Q: The target is a bacterial WecB/TagA/CpsF family glycosyltransferase, and the design is a 94-residue minibinder.

Target: MGQVRGEDDRGLPRSPGAGSSPFVSRPERVNVLGVGVSLVNMDRALDEIDRLIRAGNRTYVCVCSVHGVMECQRSDELRRIFNSAGMVTPDGMPLVWLARGRDKDVTRVYGPDLMLAEFRRSITAGHRHFLYGGGPGVSNRLAAAMRERFPGLNVAGTLEPPFAPLDQLTSPETAAAINSTHADIVWVGISSPKQERWMATMRPLLEAPVLIGVGAAFDFHSGMVRQAPRWMQRSGLEWLFRLITEPRRLWRRYLVNNPWFVWALALQRLGIRRYELEP

Starting binder: MRRFDYDRWLSFALRLLLPFARFINRRFFDDDDDDAPNVDDLIDYLRSYRRRRRRYYRHGYYDDRDDYFDDYYDDDYEDSFWQFFWLLIFRRRR

A model of the two together, with the target as the first chain:
């Protein structure tokens, strides 16, 4: 703020703003512990993706869970990445609940569902898709499955990255391979937060207007992973079955981190603690 | 320290967690034979989880510290935690 000196009505420094580059309009956002979560539902998210493609301002979309918010508490770099995204979809019910305090039409925008919904729209919109991610054979299986499910879907390419550190996945050679397909959307299916860092690092190298990080959607829609039974999903019991099968690995996630989120959110809402969108 | 194996946890899941799931589903949802908690669904789900874990272990996605597998899959299941407690606290139906 005070680093740049210019003038306002009283001789104060002029604020930096969109005047230095074209400003890309974004949906309104709610501040959740320093992360700006977009006020969207599925239809609005799809409309915004379409707008971002037409605008051509080369951006990326983060699908944001409570875990993602808490990771941003531990990394100012990651928080900047999330807050620089063109859209940050609410993929956790607490994020939806908070967002509904501002806009009652907000619903959960879950990465695997977003992918299917965008593919359905893409039949008529004519968007070109690139699938980057998944383990051995997954991105090709995903492409085949989605072409069968959505006849006419344009999957312009796939790339199965090696299981490797981020710096081996962000090469100009990778960017050239993706760019050669002229994709409108690059879907990124590697782990979070690695995929968000991948998108931020590759953004200046990639020509595709929109990158979207969707995590395990590749495994789900390729058929490599079986979805939980409906009775388990609707009652919210998946986490419990997982915790009981792997208690040493998962207990901190559910018994420490989730309560900590609730506590930190309470401090924010009561005004006891402020969380800045910019680190 | 006691080792855990898959067959022991499967037995525990069938004997204790499935009746609990049946109780929760009867409490908050209409019973429907297609949607009722059952043994075959649970066995299939736990078997698919075991296959995923073995596959990712073979390809280096998983180590003895469990750190990478935690980050990759547990984010996708996190929302069920919030849905469960939302259901209990507010008793909403779907």
């Amino acid at each position: 703020m005070g680093q740049v000196r210019g003038e306002d009505d009283r001789g104060l420094p002029r604020s930096p703003g969109a005047g230095s580059s074209p400003f890309v309009s974004r949906p309104e956002r709610v501040n959740v512990l320093g992360v700006g979560v977009s006020l969207v539902n599925m239809d609005r998210a799809l409309d915004e993706i379409d707008r971002l493609i037409r605008a051509g301002n080369r951006t990326y979309v983060c699908v944001c869970s409570v875990h993602g918010v808490m990771e941003c508490q531990r990394s100012d770099e990651l928080r900047r990445i999330f807050n620089s995204a063109g859209m940050v979809t609410p993929d956790g019910m607490p994020l939806v609940w908070l967002a509904r305090g501002r806009d009652k039409d907000v619903t959960r925008v879950y990465g695997p569902d977003l992918m299917l919904a965008e593919f359905r729209r893409s039949i008529t919109a004519g968007h070109r898709h690139f699938l980057y991610g998944g383990g051995p054979g997954v991105s090709n299986r995903l492409a085949a499955a989605m072409r069968e499910r959505f006849p006419g879907l344009n999957v312009a390419g796939t790339l199965e990255p090696p299981f490797a550190p981020l710096d081996q996945l962000t090469s100009p050679e990778t960017a050239a391979a993706i760019n050669s397909t002229h994709a409108d959307i690059v879907w990124v299916g590697i782990s979070s937060p690695k995929q968000e860092r991948w998108m931020a690092t590759m953004r200046p190298l990639l020509e595709a207007p929109v990158l979207i990080g969707v995590g395990a959607a590749f495994d789900f829609h390729s058929g490599m992973v079986r979805q939980a039974p409906r009775w388990m999903q609707r009652s919210g019991l998946e986490w419990l079955f997982r915790l009981i099968t792997e208690p040493r690995r998962l207990w901190r996630r559910y018994l420490v981190n989730n309560p900590w989120f609730v506590w930190a959110l309470a401090l924010q809402r009561l005004g006891i603690r402020r969380y800045e969108l910019e680190p | 320290m006691r080792r855990f194996d898959y067959d022991r946890w499967l037995s525990f899941a069938l004997r204790l967690l499935l009746p609990f799931a049946r109780f929760i589903n009867r409490r908050f949802f209409d019973d429907d034979d297609d949607d009722a908690p059952n043994v075959d669904d649970l066995i299939d789900y736990l078997r698919s989880y075991r296959r995923r874990r073995r596959r990712y272990y073979r390809h280096g996605y998983y180590d003895d510290r469990d750190d990478y597998f935690d980050d990759y899959y547990d984010d996708d299941y996190e929302d069920s935690f919030w849905q469960f407690f939302w259901l209990l606290i507010f008793r909403r139906r779907r």

How does the binder sit?

A: Its first helix lies against the target's Trp231, Leu237, Leu240, Phe241 and Ile244. The second runs past target Arg226 and Pro229. The third sets aromatic rings against target Trp239 and Phe261, and acidic side chains against target Arg249 and Arg253. All structures and binding effects here are computed, not measured.

Q: Binder Asp71 only grazes target Ser192 and Arg253. What does phenylalanine in place of Asp71 do to engagement?

A: Probably nothing, so the starting design remains the current lead. The ring finds no lasting partner, which may explain why.

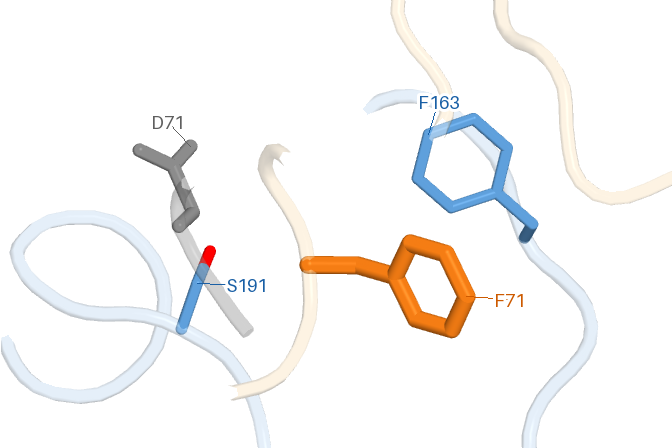
Phenylalanine (orange) in place of binder Asp71 (gray, overlaid on the new pose), with target Phe163 and Ser191 in blue. Here and below, any dashes link polar atoms that lie close in one sampled model; the text follows the consensus of the predictions, so the two can differ.

Q: Is it bad news to put glutamate in place of Asp44, isoleucine in place of Arg53 and proline in place of Gly60? Asp44 brushes target Arg226, Arg53 forms a salt bridge with target Glu246, and Gly60 has no stable contact.

A: Neither good nor bad, by prediction. Glu44 reaches a salt bridge with Arg226, Ile53 merely rests against Glu246, and Pro60 stays clear. The bridge gained may offset the one lost.

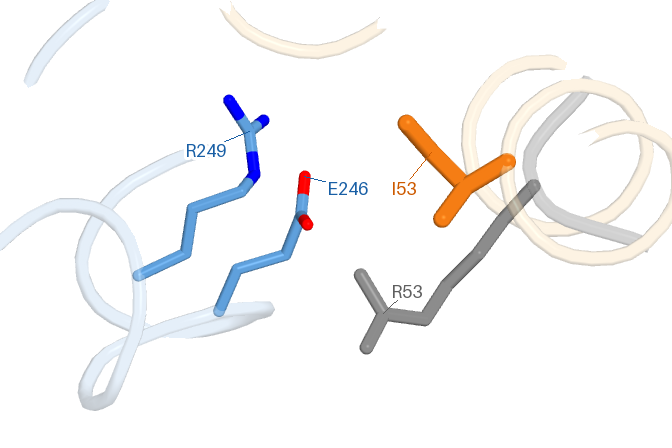
Isoleucine in place of binder Arg53, with target Glu246 and Arg249.

Q: Assess whether tyrosine in place of Arg53, the partner of target Glu246, damages binding.

A: It doesn't; predicted binding is stable. Tyr53 makes no steady contact, suggesting that the salt bridge contributes little.

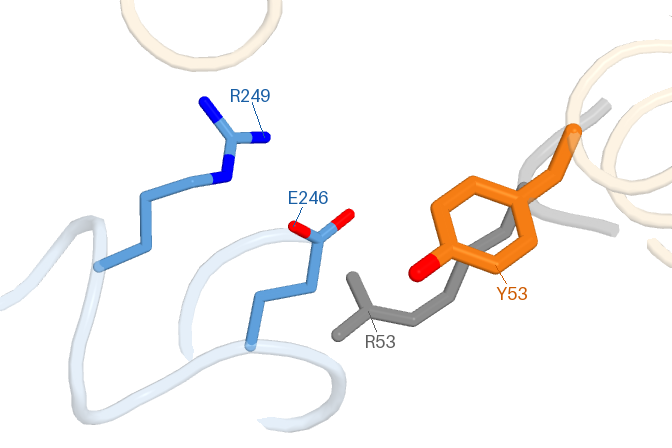
Tyrosine in place of binder Arg53, with target Glu246 and Arg249.

Q: Are asparagine in place of Phe20, proline in place of Tyr73 and tyrosine in place of Phe81 worth adopting together? On the target, Phe20 touches Leu237 and Leu240; Tyr73 touches Ala216 and Val225 and hydrogen-bonds to Asp219; Phe81 meets Trp239, Tyr254 and Asn258.

A: No, predicted binding declines sharply. Asn20 leaves the leucines, and Pro73 only skims Ala216. Tyr81 keeps its neighbours and adds a hydrogen bond to the Tyr254 backbone. Lost hydrophobic packing and a proline within a helix are plausible causes, though neither is isolated.

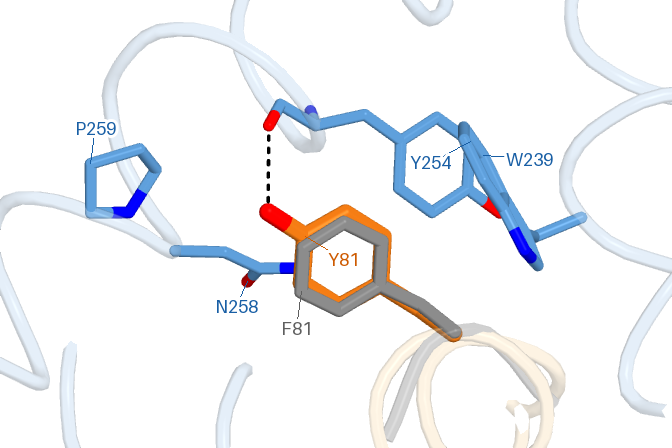
Tyrosine in place of binder Phe81, with target Trp239, Tyr254 and Asn258.

Q: Is affinity enhanced with methionine in place of Phe29, glycine in place of Asp70 and tryptophan in place of Asp74? Phe29, in a loop, lies against target Arg234 and Ser235. Both aspartates pair with target Arg249, and Asp74 also touches target Leu250 and Arg253.

A: No, predicted affinity is diminished. Met29 keeps only Arg234, Gly70 grazes Arg253, and Trp74 meets target His67, Arg253 and Tyr254. Removing negative charge beside these arginines may hurt, as may losing the loop's ring.

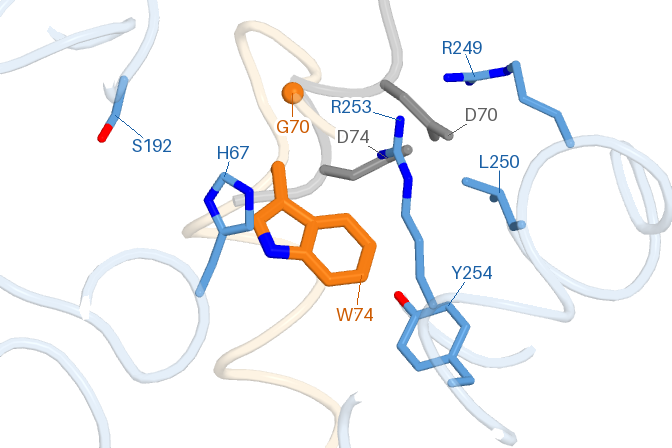
Tryptophan in place of binder Asp74 and glycine in place of Asp70, with target His67, Arg249 and Arg253.

Q: Predict the consequence of valine in place of Leu18, tyrosine in place of Glu78 and tyrosine in place of Trp82. On the target, Leu18 touches Trp231, Glu78 meets Val66 and His67, and Trp82 nestles among Val66, Pro94, Asn258, Phe261 and Val262.

A: Probably weaker engagement. Val18 loses contact, Tyr78 lies against target His67, Arg253 and Asn258, and Tyr82 misses Val262. Both tyrosines hydrogen-bond to Asn258, which apparently fails to repay the lost packing.

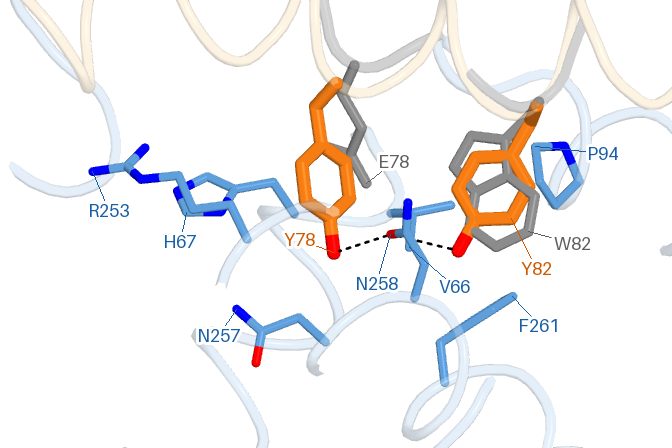
Tyrosines in place of binder Trp82 and Glu78, with target Val66, His67, Asn258 and Phe261.

Q: Is serine in place of Phe29, which covers target Arg234 and Ser235, bad news by itself?

A: Yes, it is bad news for predicted binding. Ser29 hydrogen-bonds to Arg234, but the ring's packing disappears, as do some contacts along the binder's first helix. The bulky ring may help seat that whole region.

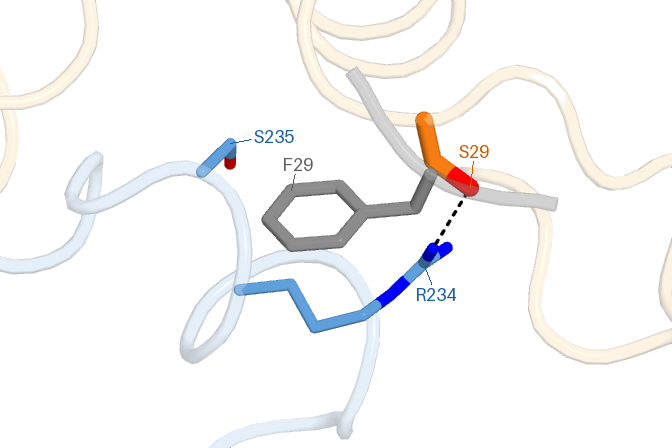
Serine in place of binder Phe29, with target Arg234 and Ser235.

Q: Does binding suffer with leucine in place of Ala13, glutamate in place of Asp75 and tyrosine in place of Phe85? On the target, Ala13 skims Phe241, Asp75 hydrogen-bonds to His67 and pairs with Arg253, and Phe85 touches Trp239.

A: It doesn't; modelled binding holds steady. Leu13 reaches target Ile244, while Glu75 loses those polar bonds and Tyr85 leaves Trp239. Gains and losses may cancel.

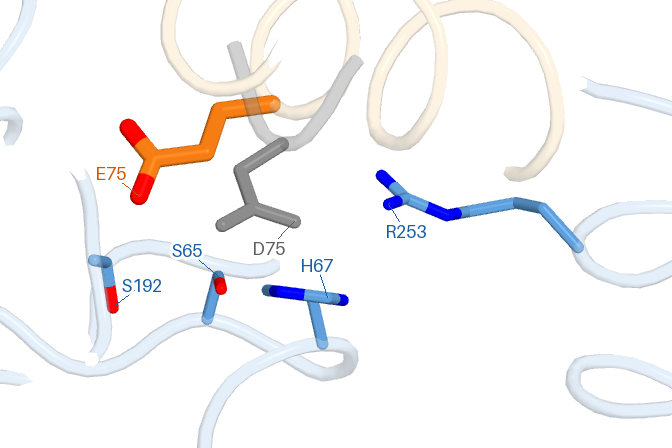
Glutamate in place of binder Asp75, with target Ser65, His67, Ser192 and Arg253.

Q: Is phenylalanine in place of Arg53, which bridges to target Glu246, worth keeping?

A: Not especially; predicted binding barely changes. Phe53 has no lasting contact. Like the isoleucine and tyrosine variants, this suggests the bridge is dispensable.

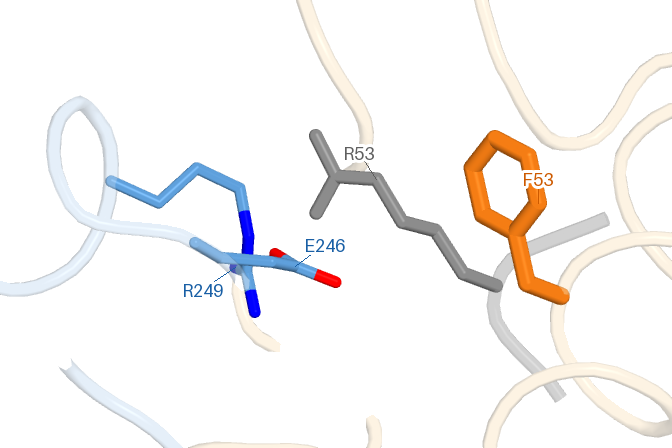
Phenylalanine in place of binder Arg53, with target Glu246 and Arg249.

Q: Leu46, in the binder's second helix, has no steady target contact. Does tyrosine in place of Leu46 enhance affinity over the current lead?

A: Yes, predicted affinity is enhanced, and this variant becomes the current lead. Tyr46 reaches target Phe241 and Thr245. Binder Tyr49 also gains Phe241, and binder Trp9 hydrogen-bonds to Thr245. The longer aromatic side chain probably fills a gap that leucine cannot span.

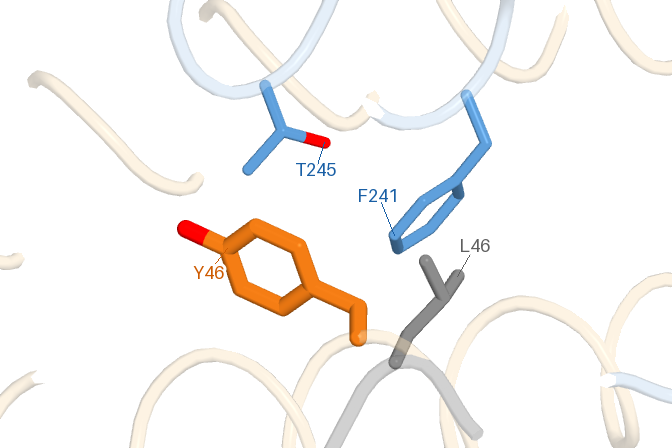
Tyrosine in place of binder Leu46, with target Phe241 and Thr245.

Q: What follows from methionine in place of Phe20, tryptophan in place of Tyr46 and tyrosine in place of Asp76? On the target, Phe20 touches Leu237 and Leu240, Tyr46 meets Phe241 and Thr245, and Asp76 rests against Phe220.

A: Probably stronger engagement, so all three replacements enter the current lead. Met20 keeps both leucines, and Trp46 keeps Phe241. Tyr76 lies against target Tyr110, Pro112 and Phe220, hydrogen-bonding to Tyr110. A ring plausibly suits that largely nonpolar patch better than a carboxylate, but no replacement can take sole credit.

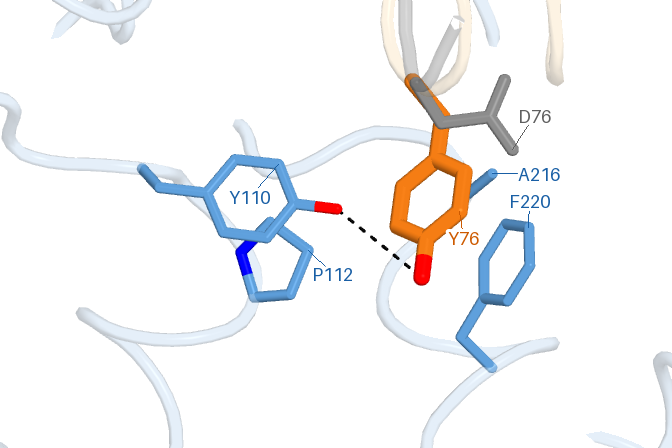
Tyrosine in place of binder Asp76, with target Tyr110, Pro112 and Phe220.

Q: Binder Tyr72 lies against target Ile190, Ser191, Gly215 and Ala216 and hydrogen-bonds to target Asp219. Is leucine in place of Tyr72 bad news?

A: It is predicted to be neither good nor bad, so Tyr72 stays. Leucine loses Asp219 but keeps the other neighbours, suggesting that packing matters more here than the hydroxyl.

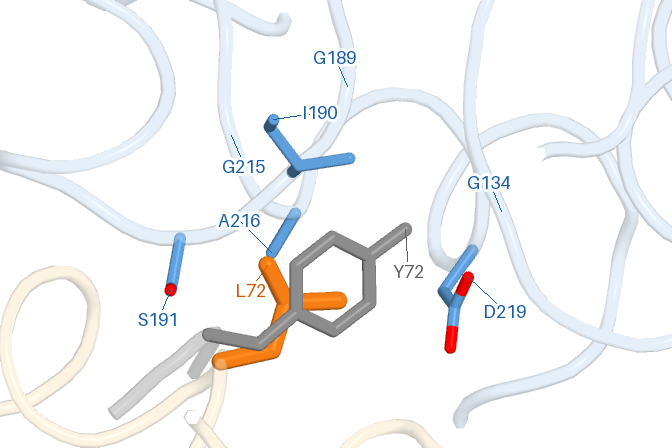
Leucine in place of binder Tyr72, with target Ile190, Ser191, Ala216 and Asp219.

Q: Binder Asp67 has no stable partner on the target. Assess whether asparagine in place of Asp67 damages binding.

A: It doesn't; computed binding is stable, and the current lead stands. Asn67 only brushes target Arg249, so this position is probably too peripheral for its charge to matter.

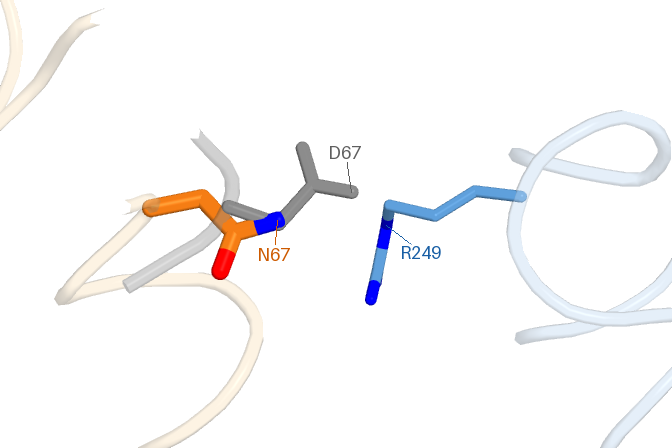
Asparagine in place of binder Asp67, with target Arg249.

Q: Are arginine in place of Asp75, alanine in place of Tyr77 and tyrosine in place of Trp82 worth adopting? On the target, Asp75 bonds with His67 and Arg253, Tyr77 touches Phe220, Glu238 and Arg242, and Trp82 occupies the pocket lined by Val66, Phe261 and Val262.

A: No, expected binding declines. Arg75 trades its partners for the backbone of target Val63. Ala77 touches target Trp239 and Arg242, while Tyr82 gains target Trp97 but again misses Val262. Reversing a charge near Arg253 and shrinking the aromatic side chains could each contribute.

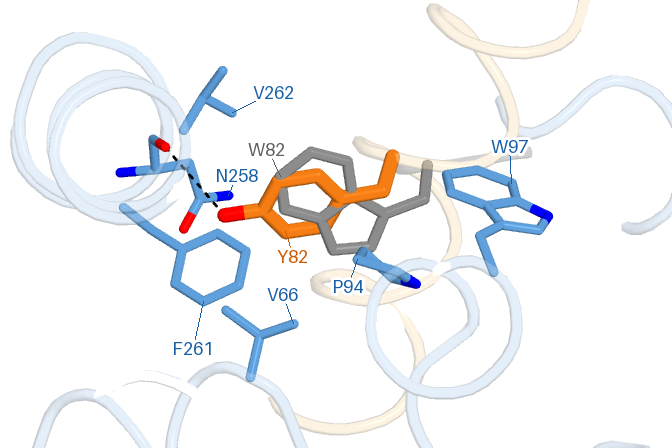
Tyrosine in place of binder Trp82, with target Val66, Trp97, Phe261 and Val262.

Q: Does affinity rise with asparagine in place of Glu78, tyrosine in place of Trp82 and phenylalanine in place of Arg91? Glu78 now touches target His67 and pairs with target Arg253, Trp82 sits in the same pocket, and Arg91 has no steady contact.

A: No, predicted affinity is diminished. Asn78 and Tyr82 hydrogen-bond to target Asn258, and Phe91 stays clear. Losing the salt bridge, the packing against target Val262, or both may be responsible.

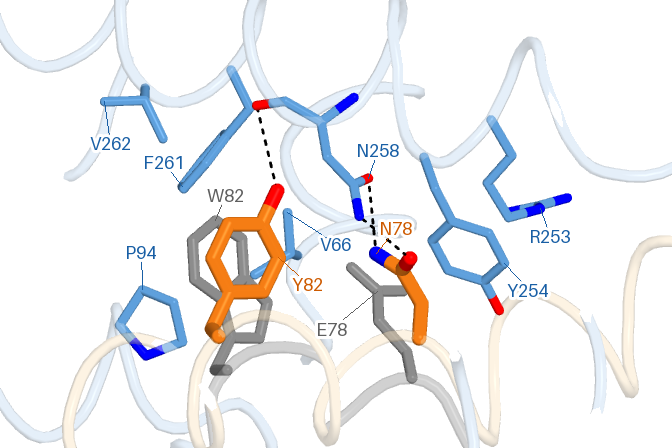
Tyrosine in place of binder Trp82 and asparagine in place of Glu78, with target Arg253, Asn258 and Val262.

Q: Which design comes out best overall?

A: The one with methionine in place of Phe20, tryptophan in place of Leu46 and tyrosine in place of Asp76. It is predicted to bind better than the start, and its interface is modelled with confidence.

Final binder: MRRFDYDRWLSFALRLLLPMARFINRRFFDDDDDDAPNVDDLIDYWRSYRRRRRRYYRHGYYDDRDDYFDDYYDDYYEDSFWQFFWLLIFRRRR

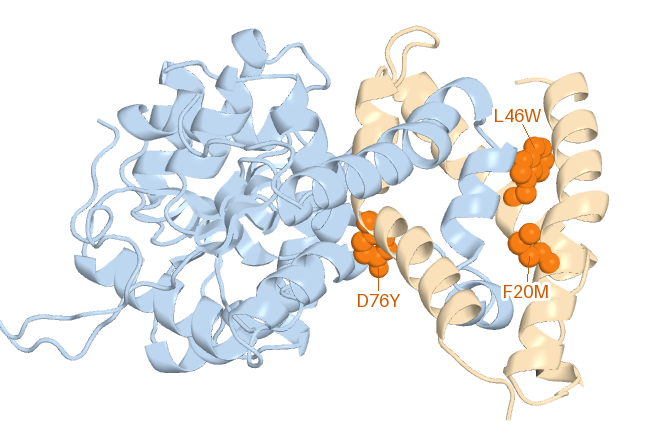
The whole final complex, with the target pale blue, the binder pale orange and the side chains that differ from the start as orange spheres.

Q: What does this target want from a binder?

A: The predictions most clearly favor a large aromatic at binder position 46, against target Phe241. They also favor, in combination with tryptophan there, a hydrophobic methionine at 20 against target Leu237 and Leu240, and tyrosine at 76 beside target Tyr110 and Phe220.

They support keeping binder Phe29 and, on evidence from combined replacements only, the rings of Tyr73, Tyr77 and Trp82 and the acids at 70, 74 and 78, which face target Arg249 and Arg253. Binder positions 53, 67 and 71 look tolerant, and 72 accepts leucine.

They disfavor serine at binder position 29. Less certainly, they argue against asparagine at 20, proline at 73, arginine at 75 and tyrosine at 82. A new hydrogen bond does not appear to make up for lost packing in these variants.